Student: The target is the Holliday junction branch migration complex subunit RuvA from Bacteroidales: MIDYISGRLKTLTPTYAVIENSGIGYMVEISLQTYDFLSGKEDCTVYIQRQVNQRDGTEVDYGFSTREERELFKSITGVSGMGASSARMILSALSPSELKETILAEDTGRLKAIKGIGLKSAQRLVLELKDKMGKAEEGEAGILLRTNRNEIVEEATAALVNLGFARTNINKAVQTILKATPEASVEVIIKNALRML

The starting minibinder is: SIDEKLKEIAVEAIREVAKEAVDNGEKVEKMKEFLEMVMERAKELLKEKGLYTPEQEKRVYDILIYENPALLRISLRVLQQ

Folding the sequences together gives this model.
């Protein structure tokens, strides 16, 4: 079993990386979180988890930038009905810290928004992972949910930028919306901005 | 590159589906429904740009779920309002 590979980062895509060590290129599947971490690096260390596709027996190596991310992947795949594909989707949608916050808050709504994660799977995931996290966690860190106005505006702005709108136009729209609706949620800001942009 | 074009199409499809739904006052409750709408729009965009193959359609889907999951999630939350 390979625990990690250290070497030259030869190829980096949002879904896989190739790490060269001693003349051998190792292809590993990665999450968006790992992709972001590896961006701009010439050399790296990637932690490996091999998974076997139950349908056809093929082996896929998954690569992680941290041992923490790998342990979360293993924990997710250990939940009944959860496979490697689902675990990759979860870890692409939520950072390790966001996932922990979601589990501790029992936010099944956030989990079921991920493709392939239904209500029963989200509930099982919360139940099984919260118990493990409760035993491993030292305290109540991470149960704070941030709701301050500056972060709400930044989140709405980031989403609109990611949708491809110009930042200057976004800023004008958001300013107009907040003058009319000072307590607007992220979703209300984006919704009203989409009507104006 | 072709992959950069596919990434642009994925984002464009999300934007167009979300904006059209908001403009029409339509609600979308489920991610499965939203993804189906986005993929149908992406397929149209691929055909318009002369890029449509089943392989490129699958690549756009993978881009949506691996590169844009947070954008998909926030867009659906907007449409649930």
């Amino acid at each position: 079993m390979i625990d990690y590979i250290s070497g030259r980062l030869k190829t980096l895509t949002p879904t896989y990386a190739v790490i060269e060590n001693s003349g051998i290129g190792y292809m590993v599947e990665i999450s968006l979180q790992t992709y972001d971490f590896l961006s701009g690096k010439e050399d790296c260390t990637v932690y490996i988890q091999r998974q076997v596709n139950q349908r056809d027996g093929t082996e896929v190596d998954y690569g992680f930038s941290t041992r923490e991310e790998r342990e979360l992947f293993k924990s997710i795949t250990g939940v009944s009905g959860m496979g490697a594909s689902s675990a990759r989707m979860i870890l692409s949608a939520l950072s390790p810290s966001e996932l922990k916050e979601t589990i501790l808050a029992e936010d099944t709504g956030r989990l079921k928004a991920i493709k392939g994660i239904g209500l029963k799977s989200a509930q099982r995931l919360v139940l099984e992972l919260k118990d493990k996290m409760g035993k491993a966690e030292e305290g109540e860190a991470g149960i704070l949910l941030r709701t301050n106005r500056n972060e709400i505006v930044e989140e709405a702005t980031a989403a609109l930028v990611n949708l491809g709108f110009a930042r200057t136009n976004i800023n004008k729209a958001v300013q107009t919306i907040l003058k009319a609706t000072p307590e607007a949620s992220v979703e209300v800001i984006i919704k009203n901005a989409l009507r104006m942009l | 590159s072709i992959d950069e074009k596919l990434k642009e199409i994925a984002v464009e499809a999300i934007r167009e589906v979300a904006k059209e739904a908001v403009d029409n006052g339509e609600k979308v409750e489920k991610m499965k429904e939203f993804l189906e709408m986005v993929m149908e729009r992406a397929k149209e965009l691929l055909k318009e740009k002369g890029l449509y193959t089943p392989e490129q359609e699958k690549r756009v889907y993978d881009i949506l779920i691996y590169e844009n999951p947070a954008l998909l999630r926030i867009s659906l939350r907007v449409l649930q309002q």

Tutor: Every structure and binding outcome discussed here is a computational prediction rather than a measurement.

Student: Does the mutant with K19→V and R73→E weaken or strengthen the binder's association with the target?

Tutor: It is predicted to weaken it greatly, so the starting design remains our reference. In the binder's first helix, K19 hydrogen-bonds to the backbone of target L194 and L197, which valine's side chain cannot do. R73, in the third helix, has no steady target contact. The mutant has no reliable placement on the target, and either edit could be responsible.

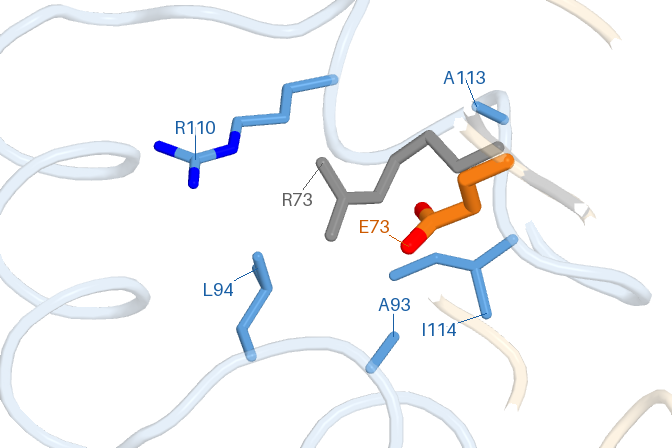
R73→E is overlaid on the earlier pose near target A93, R110 and I114, with the old side chain gray, the new one orange and target residues blue. In every panel, a dashed line is a polar contact in that particular model; the text goes by what most predictions agree on, which may be fewer bonds.

Student: Quick check on K32→P with P69→N: gain, loss, or wash?

Tutor: A predicted gain, and both edits enter the reference. Neither position 32 in the binder's second helix nor 69 in its third touches the target steadily, before or after. The binder shifts on the target, perhaps because relocating a proline adjusts its helices, but the contacts don't explain the gain.

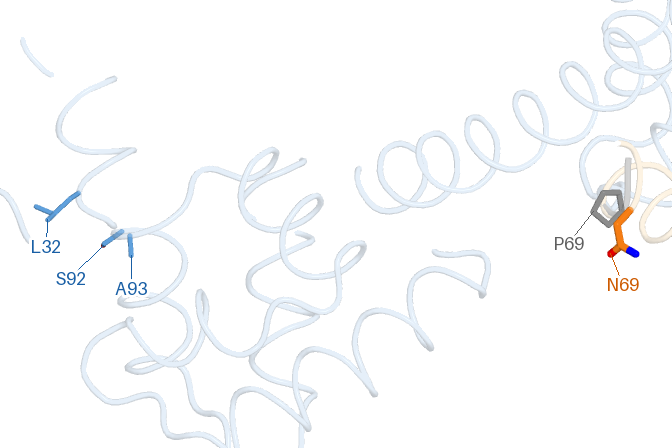
P69→N is shown near target L32, S92 and A93.

Student: Is the binder worse than the reference after V22→P and R77→Y?

Tutor: Yes, it is predicted to bind far worse, with no dependable pose. Binder V22 rests against target K191 and R195, while R77 forms salt bridges with target E155 and E187. Proline may distort the first helix, and tyrosine lacks the positive charge that suits those glutamates.

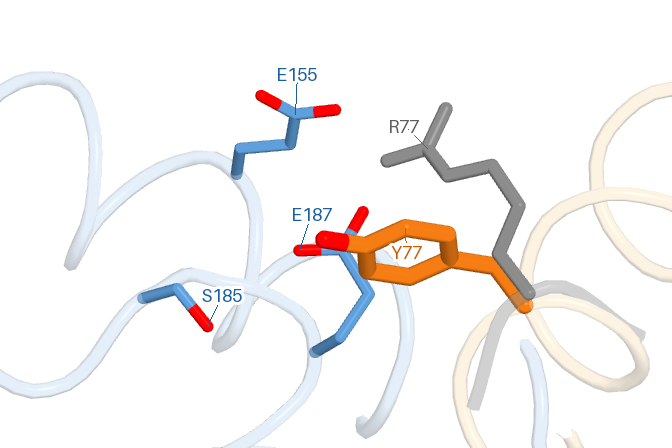
R77→Y is overlaid on the earlier pose beside target E155, S185 and E187.

Student: Do R15→G and K19→P weaken or strengthen the association?

Tutor: They weaken it sharply in the prediction, leaving the binder's placement uncertain. Its R15 lies against target L163 and F165 and hydrogen-bonds to the L163 backbone. These edits remove both that side chain and the hydrogen-bonding lysine, and glycine and proline also tend to destabilize helices.

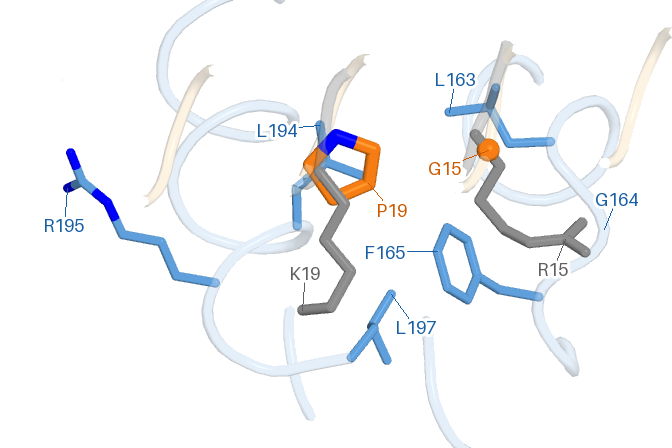
R15→G and K19→P are overlaid on the earlier pose near target L163, F165, L194 and L197.

Student: And R15→Y with K19→V: gain, loss, or wash?

Tutor: A large predicted loss, again without a clear pose. These replacements are gentler on a helix than glycine and proline, which suggests the original side chains themselves matter. Arginine and lysine are long and flexible, well suited to reaching the target's backbone oxygens.

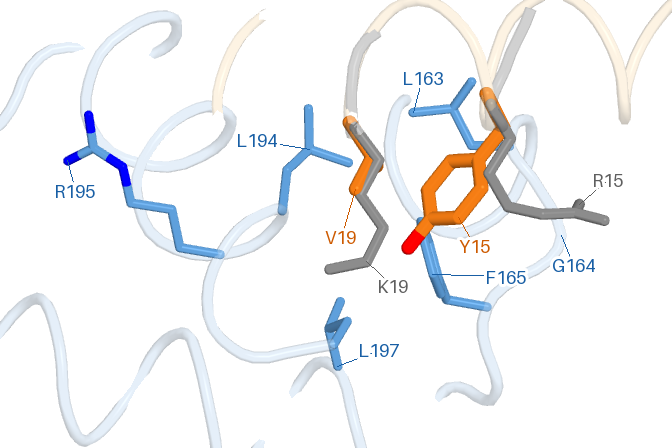
R15→Y and K19→V are overlaid on the earlier pose near target L163, F165, L194 and L197.

Student: Is the mutant with A18→E and L71→I a worse binder than the reference?

Tutor: Yes, its computed binding is far worse, and no convincing pose emerges. Binder A18 only grazes target L194, so glutamate may bring a charge against a nonpolar surface. L71, in the third helix, nestles against target N162 and L163, where isoleucine's different branching might fit poorly. Their effects can't be separated.

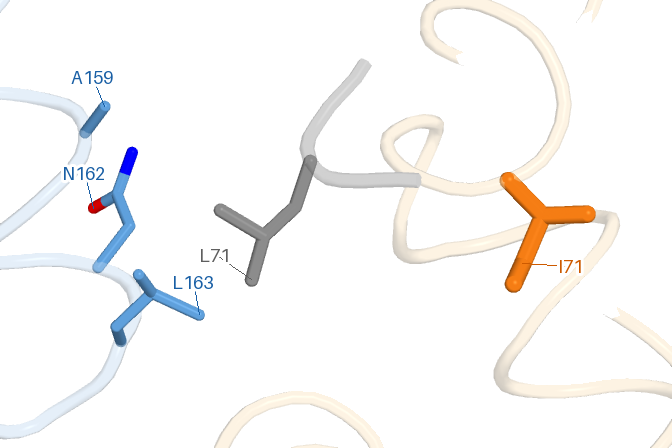
L71→I is overlaid on the earlier pose beside target A159, N162 and L163.

Student: Does pairing V11→H with I74→W weaken or strengthen the association?

Tutor: It is expected to weaken it severely. In the reference, binder V11 touches target L163, and binder I74 fits against target A159 and I190. The mutant cannot be placed reliably. Histidine may be too polar for this hydrophobic patch, and tryptophan too bulky.

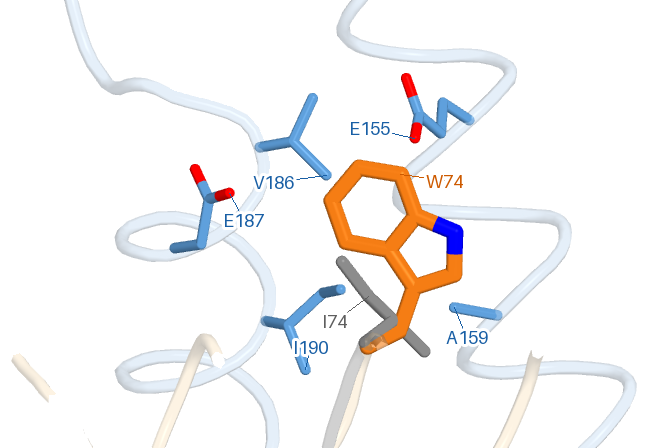
I74→W is overlaid on the earlier pose among target A159, V186 and I190.

Student: Gain, loss, or wash for D3→E with A13→G?

Tutor: A predicted wash, so neither edit is kept. Both positions are in the binder's first helix and lack steady target contacts before and after, which may explain the tolerance.

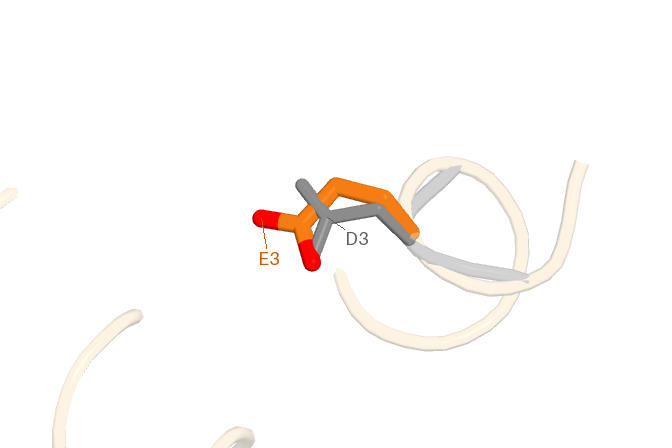
D3→E is shown with the old binder overlaid on the new pose and no target residue close enough to draw.

Student: Do R15→K and R77→M make a worse binder than the reference?

Tutor: Yes, far worse in the prediction, with no settled pose. Lysine keeps the charge but may not reproduce arginine's hydrogen bonding and packing around target L163 and F165. Methionine is long but cannot form the salt bridges to target E155 and E187. We can't tell whether lysine alone would be tolerated.

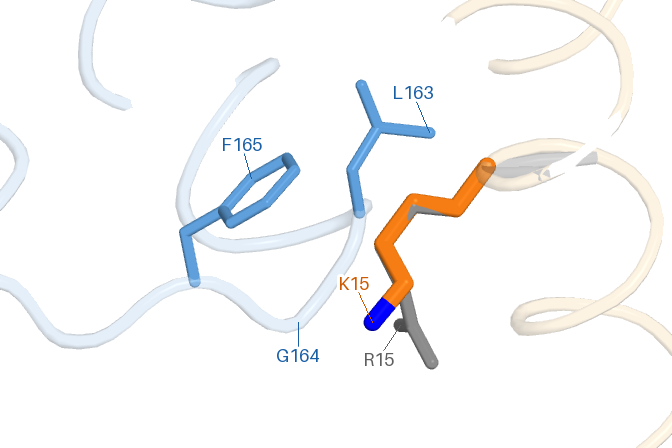
R15→K is overlaid on the earlier pose beside target L163, G164 and F165.

Student: Do I9→V and S75→I weaken or strengthen the association?

Tutor: They are predicted to strengthen it greatly, and this mutant becomes the reference. Binder position 9 has no steady contact either way. In the third helix, S75 only brushes target L163, whereas I75 packs against it. Binder L71 also gains contact with target A159, and I74 with target E155, although K19 loses its hydrogen bond to target L194. Replacing a small polar side chain plausibly fills out the hydrophobic interface, but I9→V may contribute too.

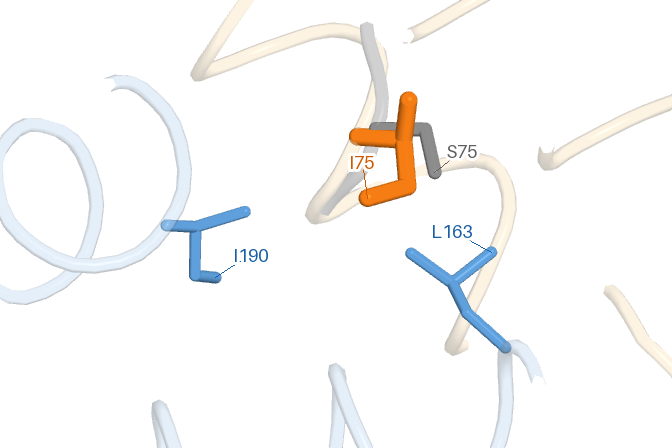
S75→I is shown beside target L163 and I190.

Student: Quick check on I75→V with Q81→Y: gain, loss, or wash?

Tutor: A predicted loss, so the reference stands. Binder V75 still touches target L163. At the binder's tail, Y81 keeps glutamine's contact with target E187 and adds a backbone hydrogen bond to target K191. However, binder L71 loses contact with target A159. The smaller valine may loosen the packing, and the added hydrogen bond does not guarantee a better design.

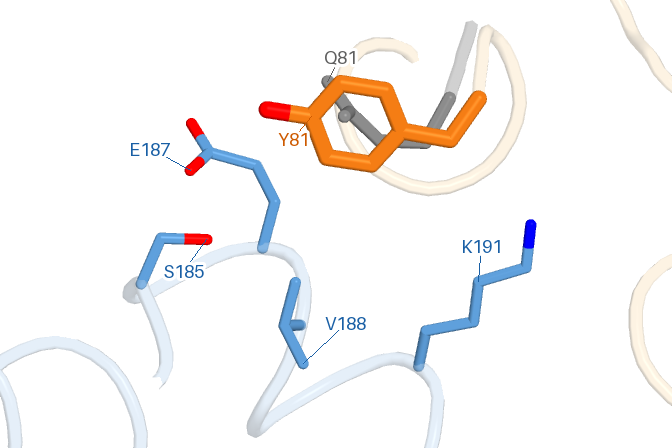
Q81→Y is shown near target S185, E187, V188 and K191.

Student: Is the binder worse than the reference after I14→K and I74→L?

Tutor: Yes, its modelled binding is far worse. In the first helix, I14 packs against target L163, whereas K14 hydrogen-bonds to target N162. Binder L74 retains contact with target E155, V186 and I190 but trades A159 for E187. The pose moves, and although binder K19 and V22 now reach target L194, binder L71 loses target L163. Poorer nonpolar coverage of L163 and A159 is a plausible cause.

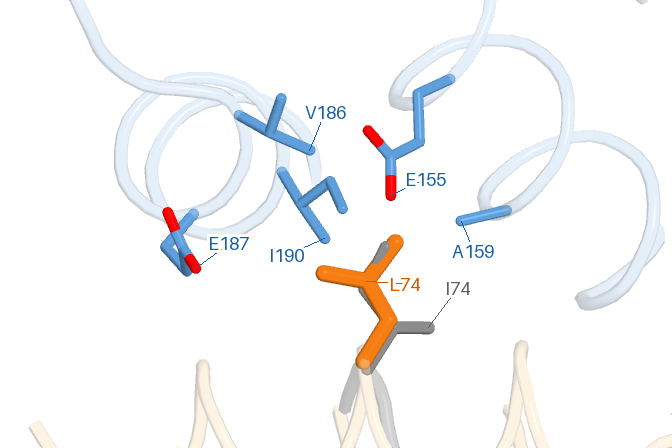
I74→L is shown among target E155, A159, V186, E187 and I190.

Student: Does the mutant with K7→R and E55→S weaken or strengthen the association?

Tutor: It does neither appreciably, according to the prediction, and the reference is unchanged. These positions, in the binder's first and third helices, make no consistent target contact with either the old or the new side chains.

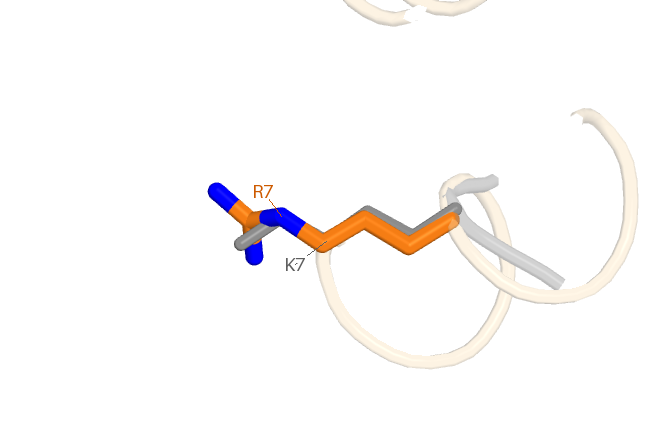
K7→R is shown with no target residue close enough to draw.

Student: What about V11→A with I75→M: gain, loss, or wash?

Tutor: A computed loss. Where binder V11 packs against target L163, alanine only skims N162 and L163. Binder M75 keeps target L163 and reaches I190, and binder K19 regains its hydrogen bond to target L194, but binder I74 loses target A159. Alanine may leave a gap, or the longer methionine may displace its neighbour.

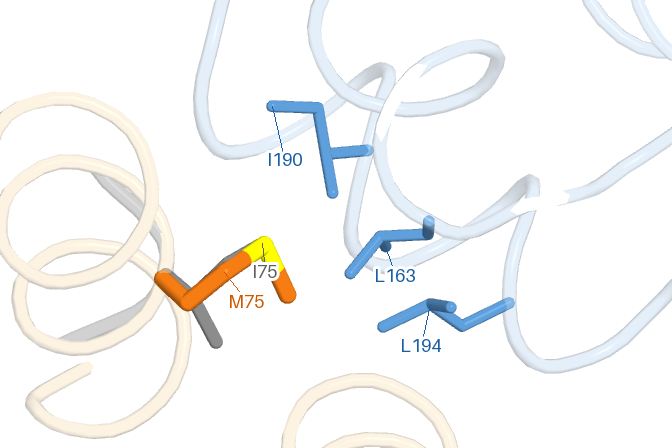
I75→M is shown near target L163, I190 and L194, with the old binder overlaid on the new pose.

Student: With A18→P and I74→F, is the binder worse than the reference?

Tutor: Yes, it is predicted to bind far worse, and its placement is unresolved. Binder A18 touches target L194 only lightly, but proline there could kink the first helix. Binder I74 sits among target E155, A159, V186 and I190, where a rigid aromatic ring may not fit.

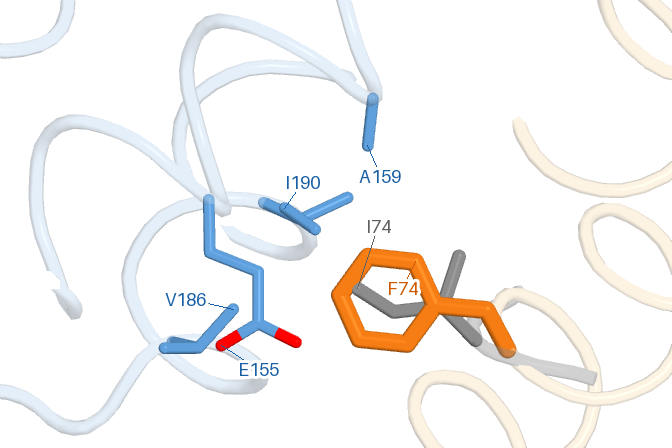
I74→F is overlaid on the earlier pose among target E155, A159, V186 and I190.

Student: Do I74→W and V78→P weaken or strengthen the association?

Tutor: They weaken it greatly in the prediction, with no trustworthy pose. Tryptophan may again crowd the site that isoleucine occupies. Binder V78 lies against target E187, I190 and K191, and proline could disturb both that packing and the third helix.

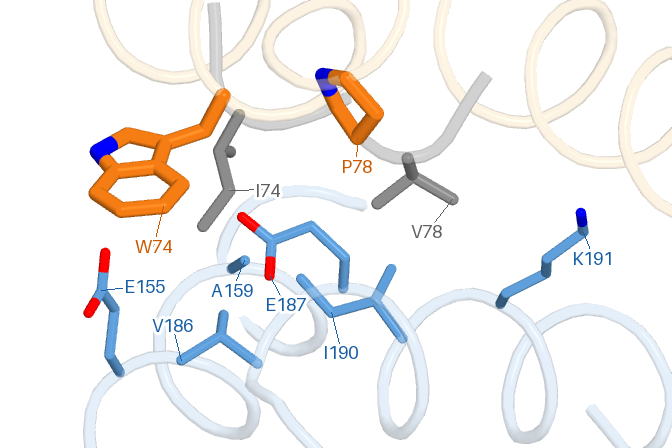
I74→W and V78→P are overlaid on the earlier pose near target A159, E187, I190 and K191.

Student: Which design is best overall?

Tutor: The one carrying I9→V, K32→P, P69→N and S75→I. It is predicted to bind far better than the start, with a confidently modelled interface. Its sequence is: SIDEKLKEVAVEAIREVAKEAVDNGEKVEKMPEFLEMVMERAKELLKEKGLYTPEQEKRVYDILIYENNALLRIILRVLQQ

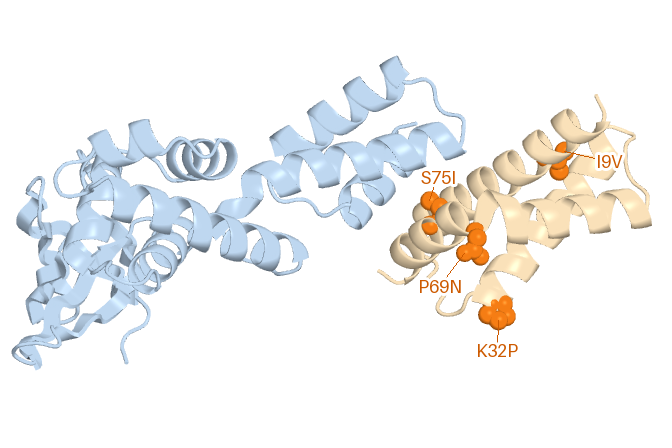
The whole final complex is shown with the target pale blue, the binder pale orange and side chains that differ from the start as orange spheres.

Student: What does this target want from a binder?

Tutor: The predictions favor medium-sized aliphatic side chains at the centre of the interface. Binder V11, I14, L71 and I75 surround target L163, while binder I74 and V78 cover the adjoining surface around target A159, V186 and I190. At the edges, binder V22 rests on target K191 and R195, and Q81 on target E187.

They also favor long, positively charged side chains around that centre: binder R15 and K19 to reach the backbone of target L163 and L197, and binder R77 to pair with target E187. Binder P32 and N69 are favored as a pair despite making no steady contact.

The predictions argue against prolines within the contacting helices, aromatics at binder position 74, charges at 14 or 18, smaller side chains at 11 or 75, and removing the charges at 15, 19 or 77. Since every mutant combines two edits, each of these single-position preferences remains an inference.